Designing a minibinder against a DinB family protein

The target was a largely helical DinB family protein, or one domain of it, with this sequence: MNDLLRRRLARANVLYLDLVDALTAEQLGSHLASTPSDTLGHQLWCVLGARESYPKAARAGEWQGFTSPVTAAETTDAAALRAAFEQTASDVDDWVAGLDAGDEASFSYVLALLEHETQHHGQLIRFLYGNGIARPQSWQQQYALDEDF

The binder was a three-helix minibinder of 71 residues, which started as: SKEEKLEKKLKELEKAAAELQKENPGDEEAMDEFFNNVDKVIVQALKSFSEEEYIGARSRFTKILIKLFKR

The predicted pose of the binder on its target:
Amino acid sequence: MNDLLRRRLARANVLYLDLVDALTAEQLGSHLASTPSDTLGHQLWCVLGARESYPKAARAGEWQGFTSPVTAAETTDAAALRAAFEQTASDVDDWVAGLDAGDEASFSYVLALLEHETQHHGQLIRFLYGNGIARPQSWQQQYALDEDF
Amino acid sequence: SKEEKLEKKLKELEKAAAELQKENPGDEEAMDEFFNNVDKVIVQALKSFSEEEYIGARSRFTKILIKLFKR
């Protein structure tokens, strides 16, 4: 069980790394046509923050608030984002590897984190299409992006 | 409609989870394949739905996955 969830979190992280490696600072700062705070980079800030917030909530038994390991300025810095994705992936992997198999409450937080990762993949796909940005090949393959729903 | 298509997909996932839990409750390859199918439905829903429309379905995806870990 732990190993299955660790593999799925690692696959999700490869997709984020492929995306960060494919984007420029300008693209990371882009919006869809609506004006609230949703840049591509801000969504990545949210993904990285959740990777810290869900383990904290699991250890405390309740939500502990939300912070992110990257600053607002770093949301257009691909190298900073990439480093944060690598570090937070390692931290999440250590967390899941150490869970007791009977710890149902902690596994519920792991599953919520996995769903949050996939939710942001879908939102990022909308941003990429809306801005005319190519989807990385790994994303095309993983999600069958050219198929109808 | 897109809502009817999503509801159909959710019911298919719920049925598949119940069958997997009943027939193959330790098969990590079958579970991994099931997780891939859930992920594809989430991503396809977000291509068609606003974020607000998706939030109403989010808890159902999590509940489906949690059922696979209860023994």
């Amino acid at each position: 069980m732990n190993d299955l969830l660790r593999r799925r979190l690692a696959r999700a992280n490869v997709l984020y790394l492929d995306l960060v490696d494919a984007l420029t600072a300008e693209q990371l700062g882009s919006h869809l046509a609506s004006t609230p705070s949703d840049t591509l980079g801000h969504q990545l800030w949210c993904v990285l923050g959740a990777r810290e917030s869900y383990p904290k909530a699991a250890r405390a038994g309740e939500w502990q608030g939300f912070t992110s390991p990257v600053t607002a300025a770093e949301t257009t810095d691909a190298a900073a984002l990439r480093a944060a994705f690598e570090q937070t992936a390692s931290d999440v992997d250590d967390w899941v590897a150490g869970l007791d198999a009977g710890d149902e409450a902690s596994f519920s937080y792991v599953l919520a984190l996995l769903e949050h990762e996939t939710q942001h993949h879908g939102q990022l796909i909308r941003f990429l299409y809306g801005n005319g940005i190519a989807r990385p090949q790994s994303w095309q393959q993983q999600y069958a992006l050219d198929e109808d729903f | 409609s897109k809502e009817e298509k999503l509801e159909k997909k959710l019911k298919e996932l719920e049925k598949a989870a119940a069958e997997l839990q009943k027939e193959n409750p330790g098969d990590e390859e079958a579970m991994d394949e099931f997780f891939n199918n859930v992920d594809k439905v989430i991503v396809q829903a977000l291509k068609s739905f606003s974020e607000e429309e998706y939030i109403g379905a989010r808890s159902r995806f999590t509940k489906i996955l949690i059922k696979l870990f209860k023994r």

The site combined the target's N-terminal region (M1, L4, L5, R8), a helix face running from E104 to R126, and residues near the C-terminus (Q142, Y143, L145, F149). The binder met it mainly through helices 2 and 3. All structures and binding outcomes described here were computed rather than measured.

Each variant was made from the best design up to that point, called the parent sequence, and compared with it. Mutations always refer to the binder, and target residues are identified as such.

1. In simulations of the complex, D32S+N36Q was predicted to bind less favorably than the parent sequence, which was retained. On helix 2, D32 had formed salt bridges with target R8 and R11 and rested against target L4, while N36 had hydrogen-bonded to target R8. The variant could not be placed reliably, so its contacts were unknown. Removing a negative charge beside the arginines was a plausible cause, although the mutations were not tested separately.

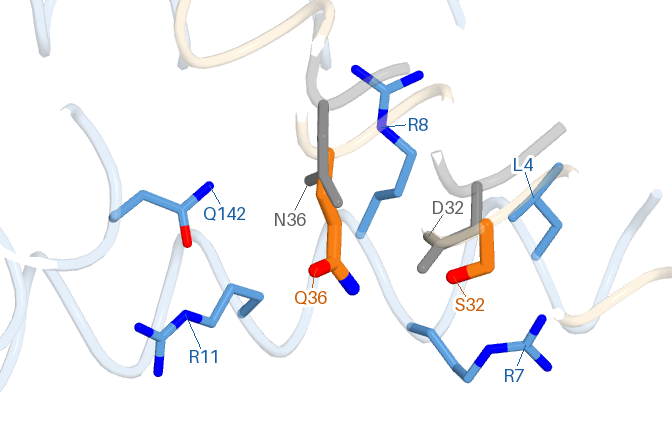
D32S+N36Q near target L4, R8 and R11, with old side chains in gray, new ones in orange and target residues in blue. Dashes in these pictures mark polar contacts in a single prediction; the description keeps to bonds found in a majority of the models.

2. Put simply, I42A+T62I was predicted to leave the binder sticking about as before, and it was not kept. Shortening I42 on helix 2 removed most of its contact with target T118. On helix 3, isoleucine at 62 settled against target E115, which threonine had only grazed. Packing gained in one place may have offset packing lost in the other.

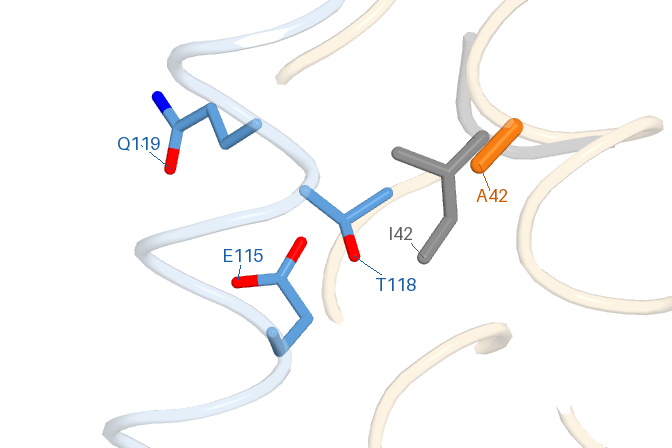
I42A beside target E115, T118 and Q119.

3. The K40H+F49W variant was little different from the parent sequence in computed binding and was set aside. H40 on helix 2 gained a hydrogen bond to the backbone of target Q142, while loop position 49 lost its backbone hydrogen bond to target R126. Target E115 also lost its hydrogen bond with binder Y54 and its salt bridge with binder R58, suggesting that these links were either dispensable or compensated for.

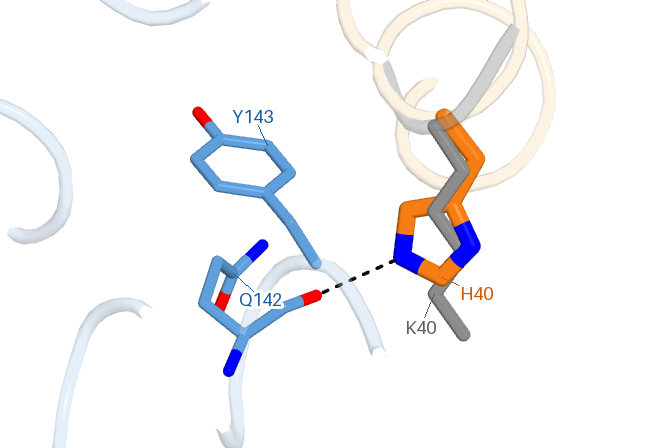
K40H next to target Q142 and Y143.

4. Taken as a pair, L65Y+F69M was expected to bind about as tightly as the parent sequence, which stayed in place. Near the end of helix 3, tyrosine at 65 lay against target E115, whereas leucine had met target L111. M69 preserved the phenylalanine's contacts with target M1, L5 and L111, so this nonpolar patch apparently did not require an aromatic ring.

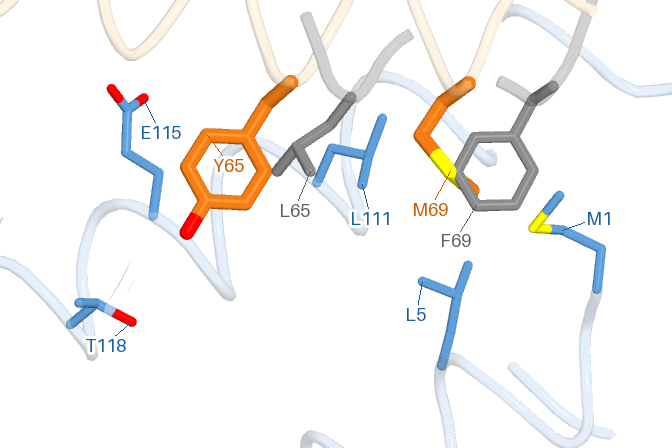
L65Y+F69M among target M1, L5, L111 and E115.

5. In complex with the target, F35W+D39I was computed to bind less favorably than the parent sequence and was dropped. On helix 2, F35 had nestled against target L4, R8 and L111, and D39 had made a salt bridge with target R8 and a hydrogen bond with target T118. No dependable structure emerged for the variant. Tryptophan may have been too bulky, or the β-branched isoleucine poorly shaped for its place.

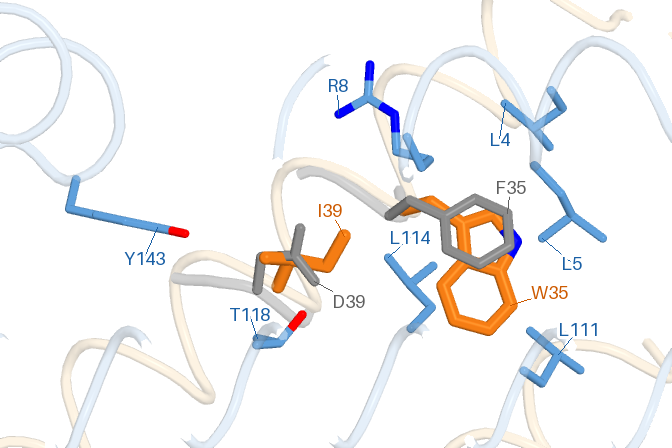
F35W+D39I with target L4, R8, L111 and T118.

6. M31W+V41I was predicted to make the binder stick less tightly, so the parent sequence stood. M31 had lain against target M1 and L4, whereas V41, farther along helix 2, had scarcely reached target F149. The variant's position on the target was uncertain, which left crowding by the large tryptophan ring as only a conjecture.

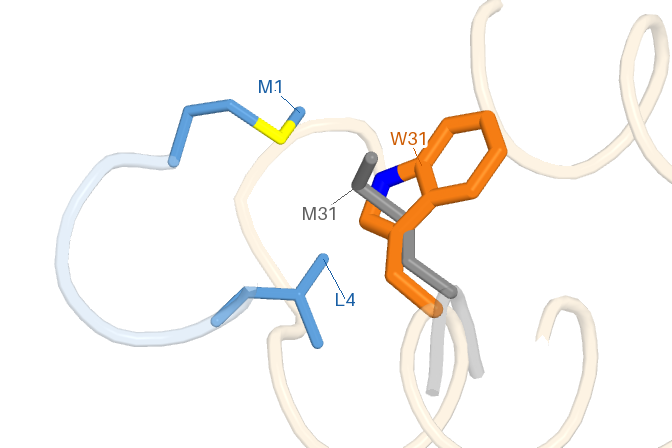
M31W beside target M1 and L4.

7. The K5E+F69V variant roughly matched the parent sequence in predicted binding and was not adopted. On helix 1, glutamate at 5 made fuller contact with target F149 than lysine had. The smaller V69 still met target M1 and L111 but no longer reached target L5. Gains elsewhere, including a hydrogen bond from binder N36 to target R11, may have balanced that loss.

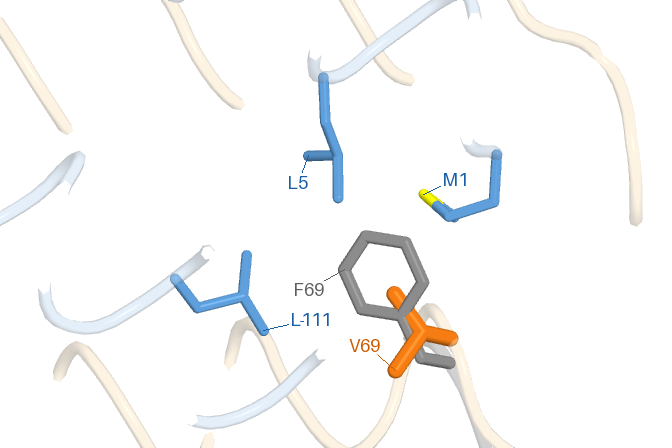
F69V with target M1, L5 and L111.

8. Taken together, L46A+T62I was predicted to bind far more tightly, and this variant became the parent sequence. On helix 2, A46 kept the leucine's contacts with target Q119 and G122, while I62 packed against target A112 and E115. Binder I42, K47 and Y54 gained packing against target Q119, G122 and E115, respectively. A small residue opposite the target's glycine may have let the helices sit closer. T62I had brought no net gain alongside I42A, which hinted at a role for L46A without isolating it.

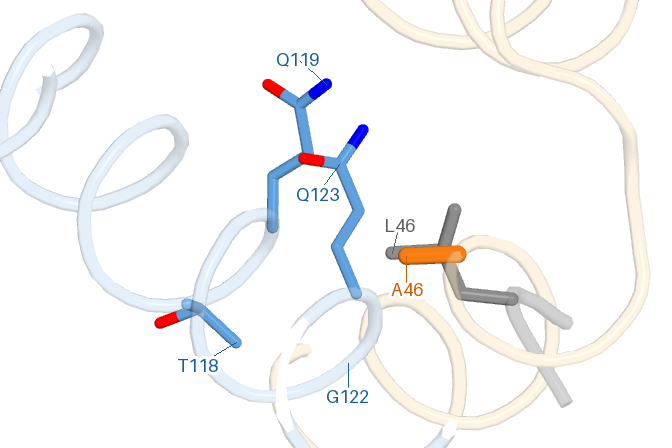
L46A opposite target T118, Q119, G122 and Q123.

9. In the simulated complex, V43Y+K70H was predicted to bind far less favorably than the parent sequence and was discarded. V43 on helix 2 had touched target G122 and Y143. Tyrosine also reached target T118, H121 and I125, but binder D39 lost its hydrogen bond to target T118 and binder F35 left target L111. Position 70, in the terminal loop, made little contact either way. The large ring at 43 therefore seemed the likelier cause, perhaps by displacing its neighbors.

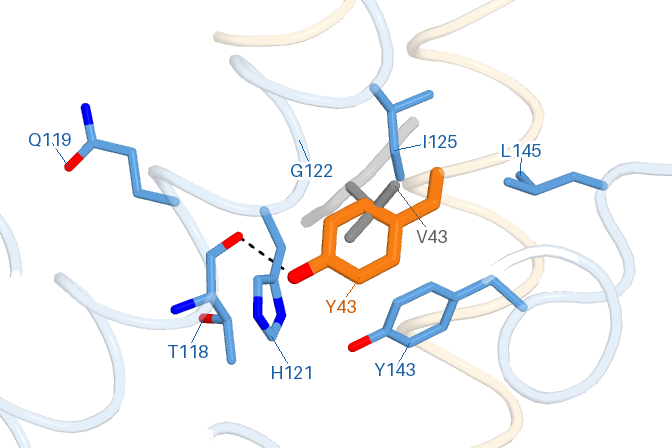
V43Y among target T118, H121, G122, I125 and Y143.

10. In short, K5V+F35I left the modelled grip on the target about the same, and the parent sequence was unchanged. Valine at 5 lay against target F149 as lysine had. F35 had by then been contacting target L5, R8, L111 and L114, of which isoleucine kept only R8. The ring's broad reach evidently mattered less than its appearance suggested.

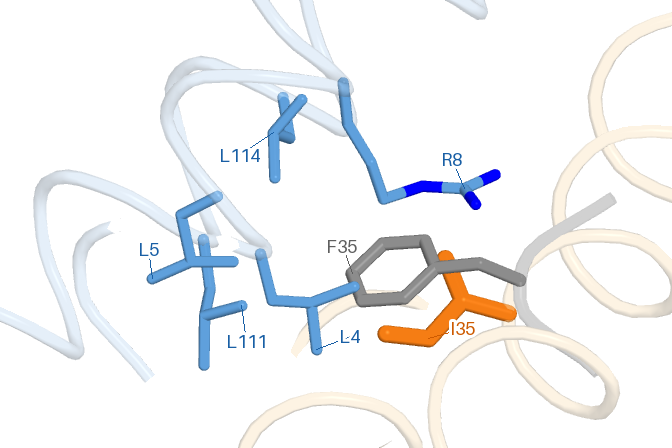
F35I near target L5, R8, L111 and L114.

11. The E28K+F61Y variant was computed to be a much weaker binder than the parent sequence and was rejected. E28 on helix 2 had bonded to the backbone of target M1 and paired with target R7; lysine instead put a positive charge beside that arginine. Binder D32 switched its salt bridges from target R8 and R11 to R7. On helix 3, Y61 gained packing and a hydrogen bond at target T118. Charge repulsion offered a likely explanation, though a cost from the tyrosine could not be excluded.

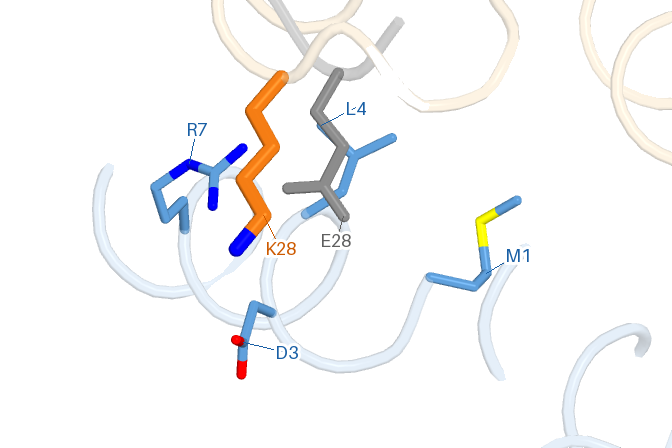
E28K beside target M1, D3, L4 and R7.

12. As a pair, Y54F+I66Y was expected to bind far less tightly than the parent sequence, so neither helix 3 mutation was kept. Without its hydroxyl, binder residue 54 lost the hydrogen bond to target E115, and its packing there went too. Tyrosine at 66 touched target L111 as well as S108, the isoleucine's partner. Because variant 3 had lost the same hydrogen bond with little net effect, bulk at 66 was a reasonable suspect.

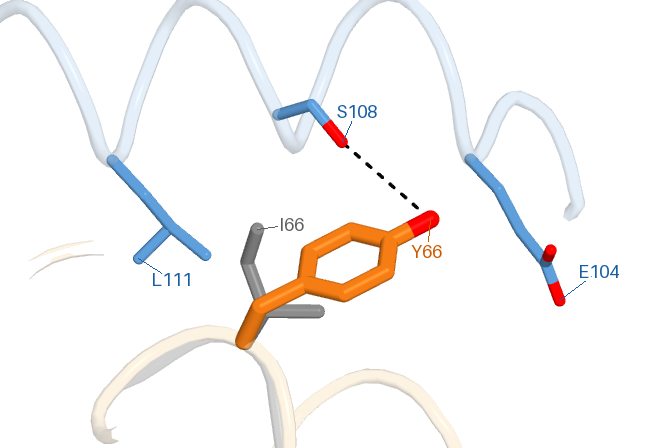
I66Y with target E104, S108 and L111.

13. In simulations, D39R+I66Y was computed to bind much less favorably than the parent sequence, which was retained. Arginine at 39 replaced the salt bridge to target R8 with a like-charge encounter and moved from target T118 to Y143. Residue 66 shifted from target S108 to L111, and binder R58 lost hydrogen bonds to the target's Y54 and A112. Repulsion at 39 and crowding at 66 could each have contributed.

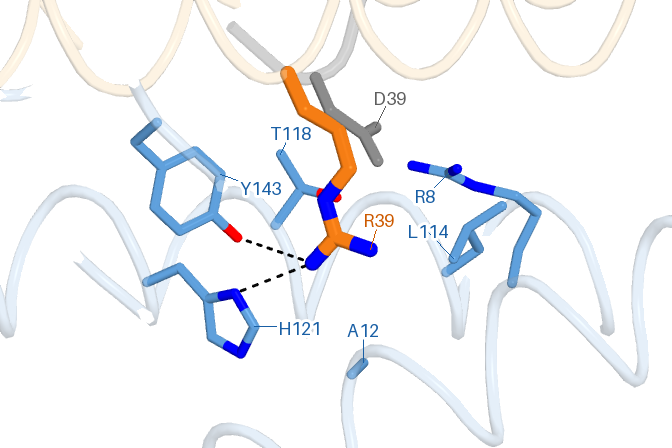
D39R near target R8, L114, T118 and Y143.

14. Put plainly, L65V+I66F was predicted to make the binder stick far less tightly, and it was dropped. V65 stayed against target L111, while phenylalanine at 66 turned from target S108 to L111. Binder R58 again lost its hydrogen bond to the backbone of target A112. Variants 12 to 14 together suggested that a ring at 66 disturbed the seating of helix 3, although each carried another mutation.

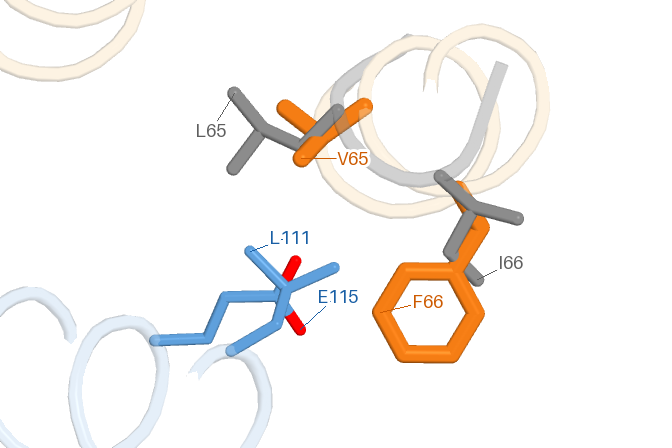
L65V+I66F near target L111 and E115, with the old binder superimposed on the new pose.

15. The D39L+K47I variant was a stronger predicted binder and became the parent sequence. Leucine at 39 gave up the aspartate's polar bonds to target R8 and T118 and packed against target L114 and T118. Near the end of helix 2, I47 kept the lysine's contact with target G122, added target I125 and made a backbone hydrogen bond to target R126. Nonpolar side chains seemed to suit this stretch of the target helix, but the credit could not be divided between them.

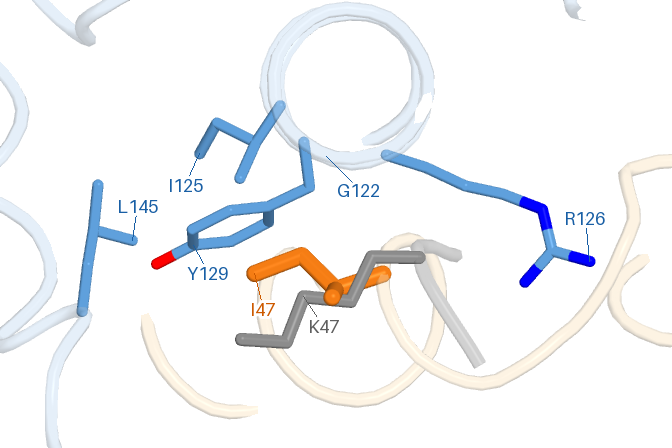
K47I beside target G122, I125, R126 and Y129.

16. Taken together, F35M+I55Q was expected to bind more tightly than the parent sequence, and both mutations were carried forward. The flexible M35 stayed against target L4 and L5 but gave up target L111. On helix 3, I55 had made no lasting contact, whereas glutamine hydrogen-bonded to target Q119. Binder R58 exchanged its hydrogen bond to that residue for one to the target's Y54. The rearranged polar network may have helped, as may the fit of methionine.

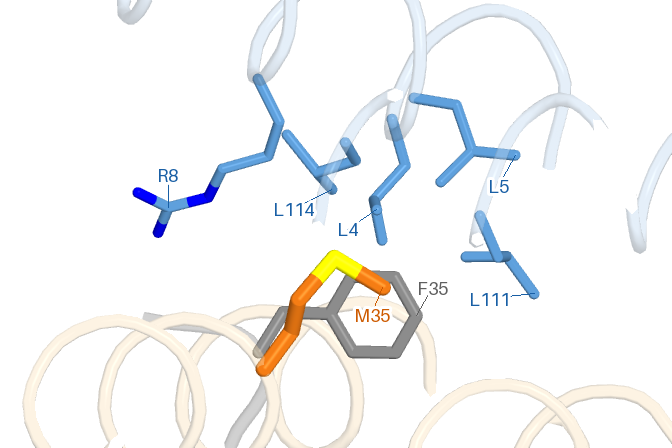
F35M among target L4, L5, R8 and L111.

17. In the modelled complex, M35I+N36D was predicted to bind about as favorably as the parent sequence and was not adopted. Isoleucine at 35 touched target R8 instead of L4 and L5. Aspartate at 36 turned the hydrogen bond with target R8 into a salt bridge and kept the one with target Q142. The added charge pairing may have done no more than repay the lost packing.

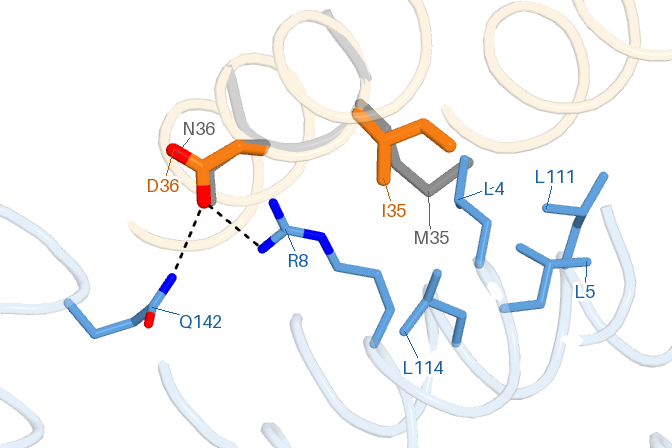
M35I+N36D with target L4, L5, R8 and Q142.

18. M31L+A46P was expected to make the binder stick far less tightly, and the parent sequence stood. L31 made firmer contact with target L4 than methionine had, and P46 met target Q119, G122 and Q123 just as alanine had. The contacts thus did not explain the result. Proline lacks the amide hydrogen used in helical bonding, so it may have strained helix 2.

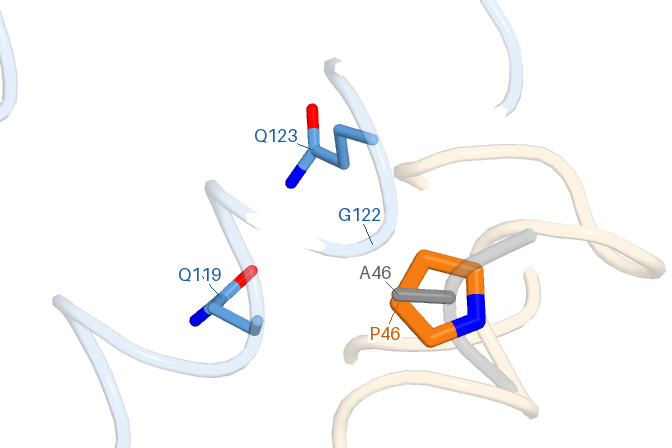
A46P opposite target Q119, G122 and Q123.

19. The N36H+I42V variant was essentially no different from the parent sequence in predicted binding and was not kept. H36 still leaned on target R8 but lost the asparagine's hydrogen bonds to target R8 and Q142. V42 preserved the isoleucine's packing against target T118 and Q119. Both positions appeared to tolerate modest changes.

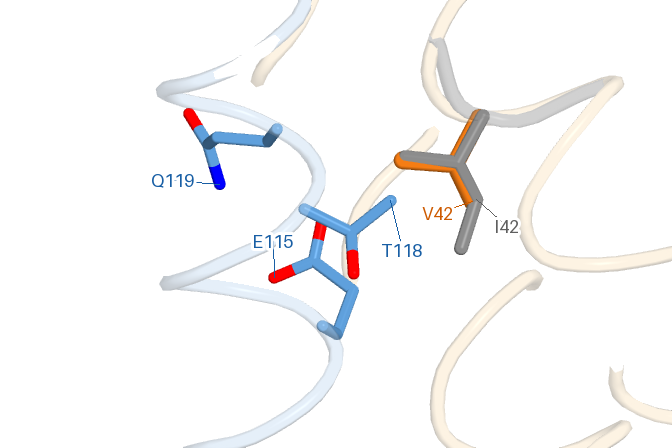
I42V beside target E115, T118 and Q119.

The best design overall was variant 16, which carried F35M+D39L+L46A+K47I+I55Q+T62I. It was predicted to bind far better than the starting design, and its interface was modelled with confidence. Its sequence was: SKEEKLEKKLKELEKAAAELQKENPGDEEAMDEFMNNVLKVIVQAAISFSEEEYQGARSRFIKILIKLFKR

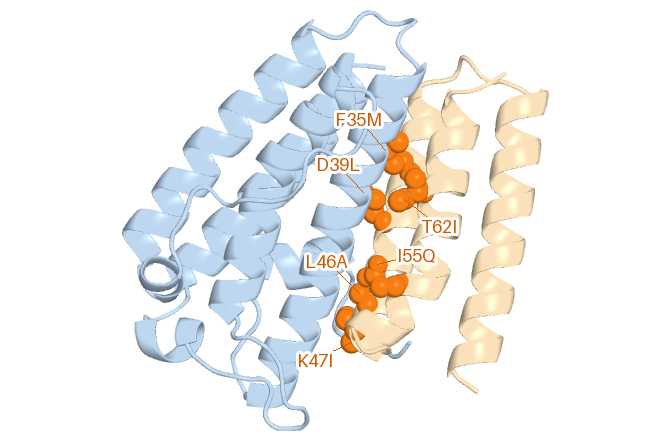
The whole final complex, with the target in pale blue, the binder in pale orange and side chains that differ from the start as orange spheres.

Overall, the predictions favored a nonpolar face on binder helix 2 laid along the target helix from L114 to I125. That face had leucine at 39, isoleucine or valine at 42, valine at 43, a small alanine at 46 opposite target G122, and isoleucine at 47. At the target's N-terminal region, they favored M35 against target L4 and L5, with acidic residues retained at 28 and 32 near the target's arginines and a polar residue at 36.

On helix 3, the favored design used binder Y54, Q55 and R58 for polar contacts around target E115 and Q119, and nonpolar I62, L65, I66 and F69 to cover the surface around target L111 and A112. Since mutations came in pairs, these preferences remained inferences. With that caution, the predictions argued against positive charge at 28 or 39, loss of the acid at 32, tryptophan at 31 or 35, aromatic rings at 43 or 66, and proline at 46.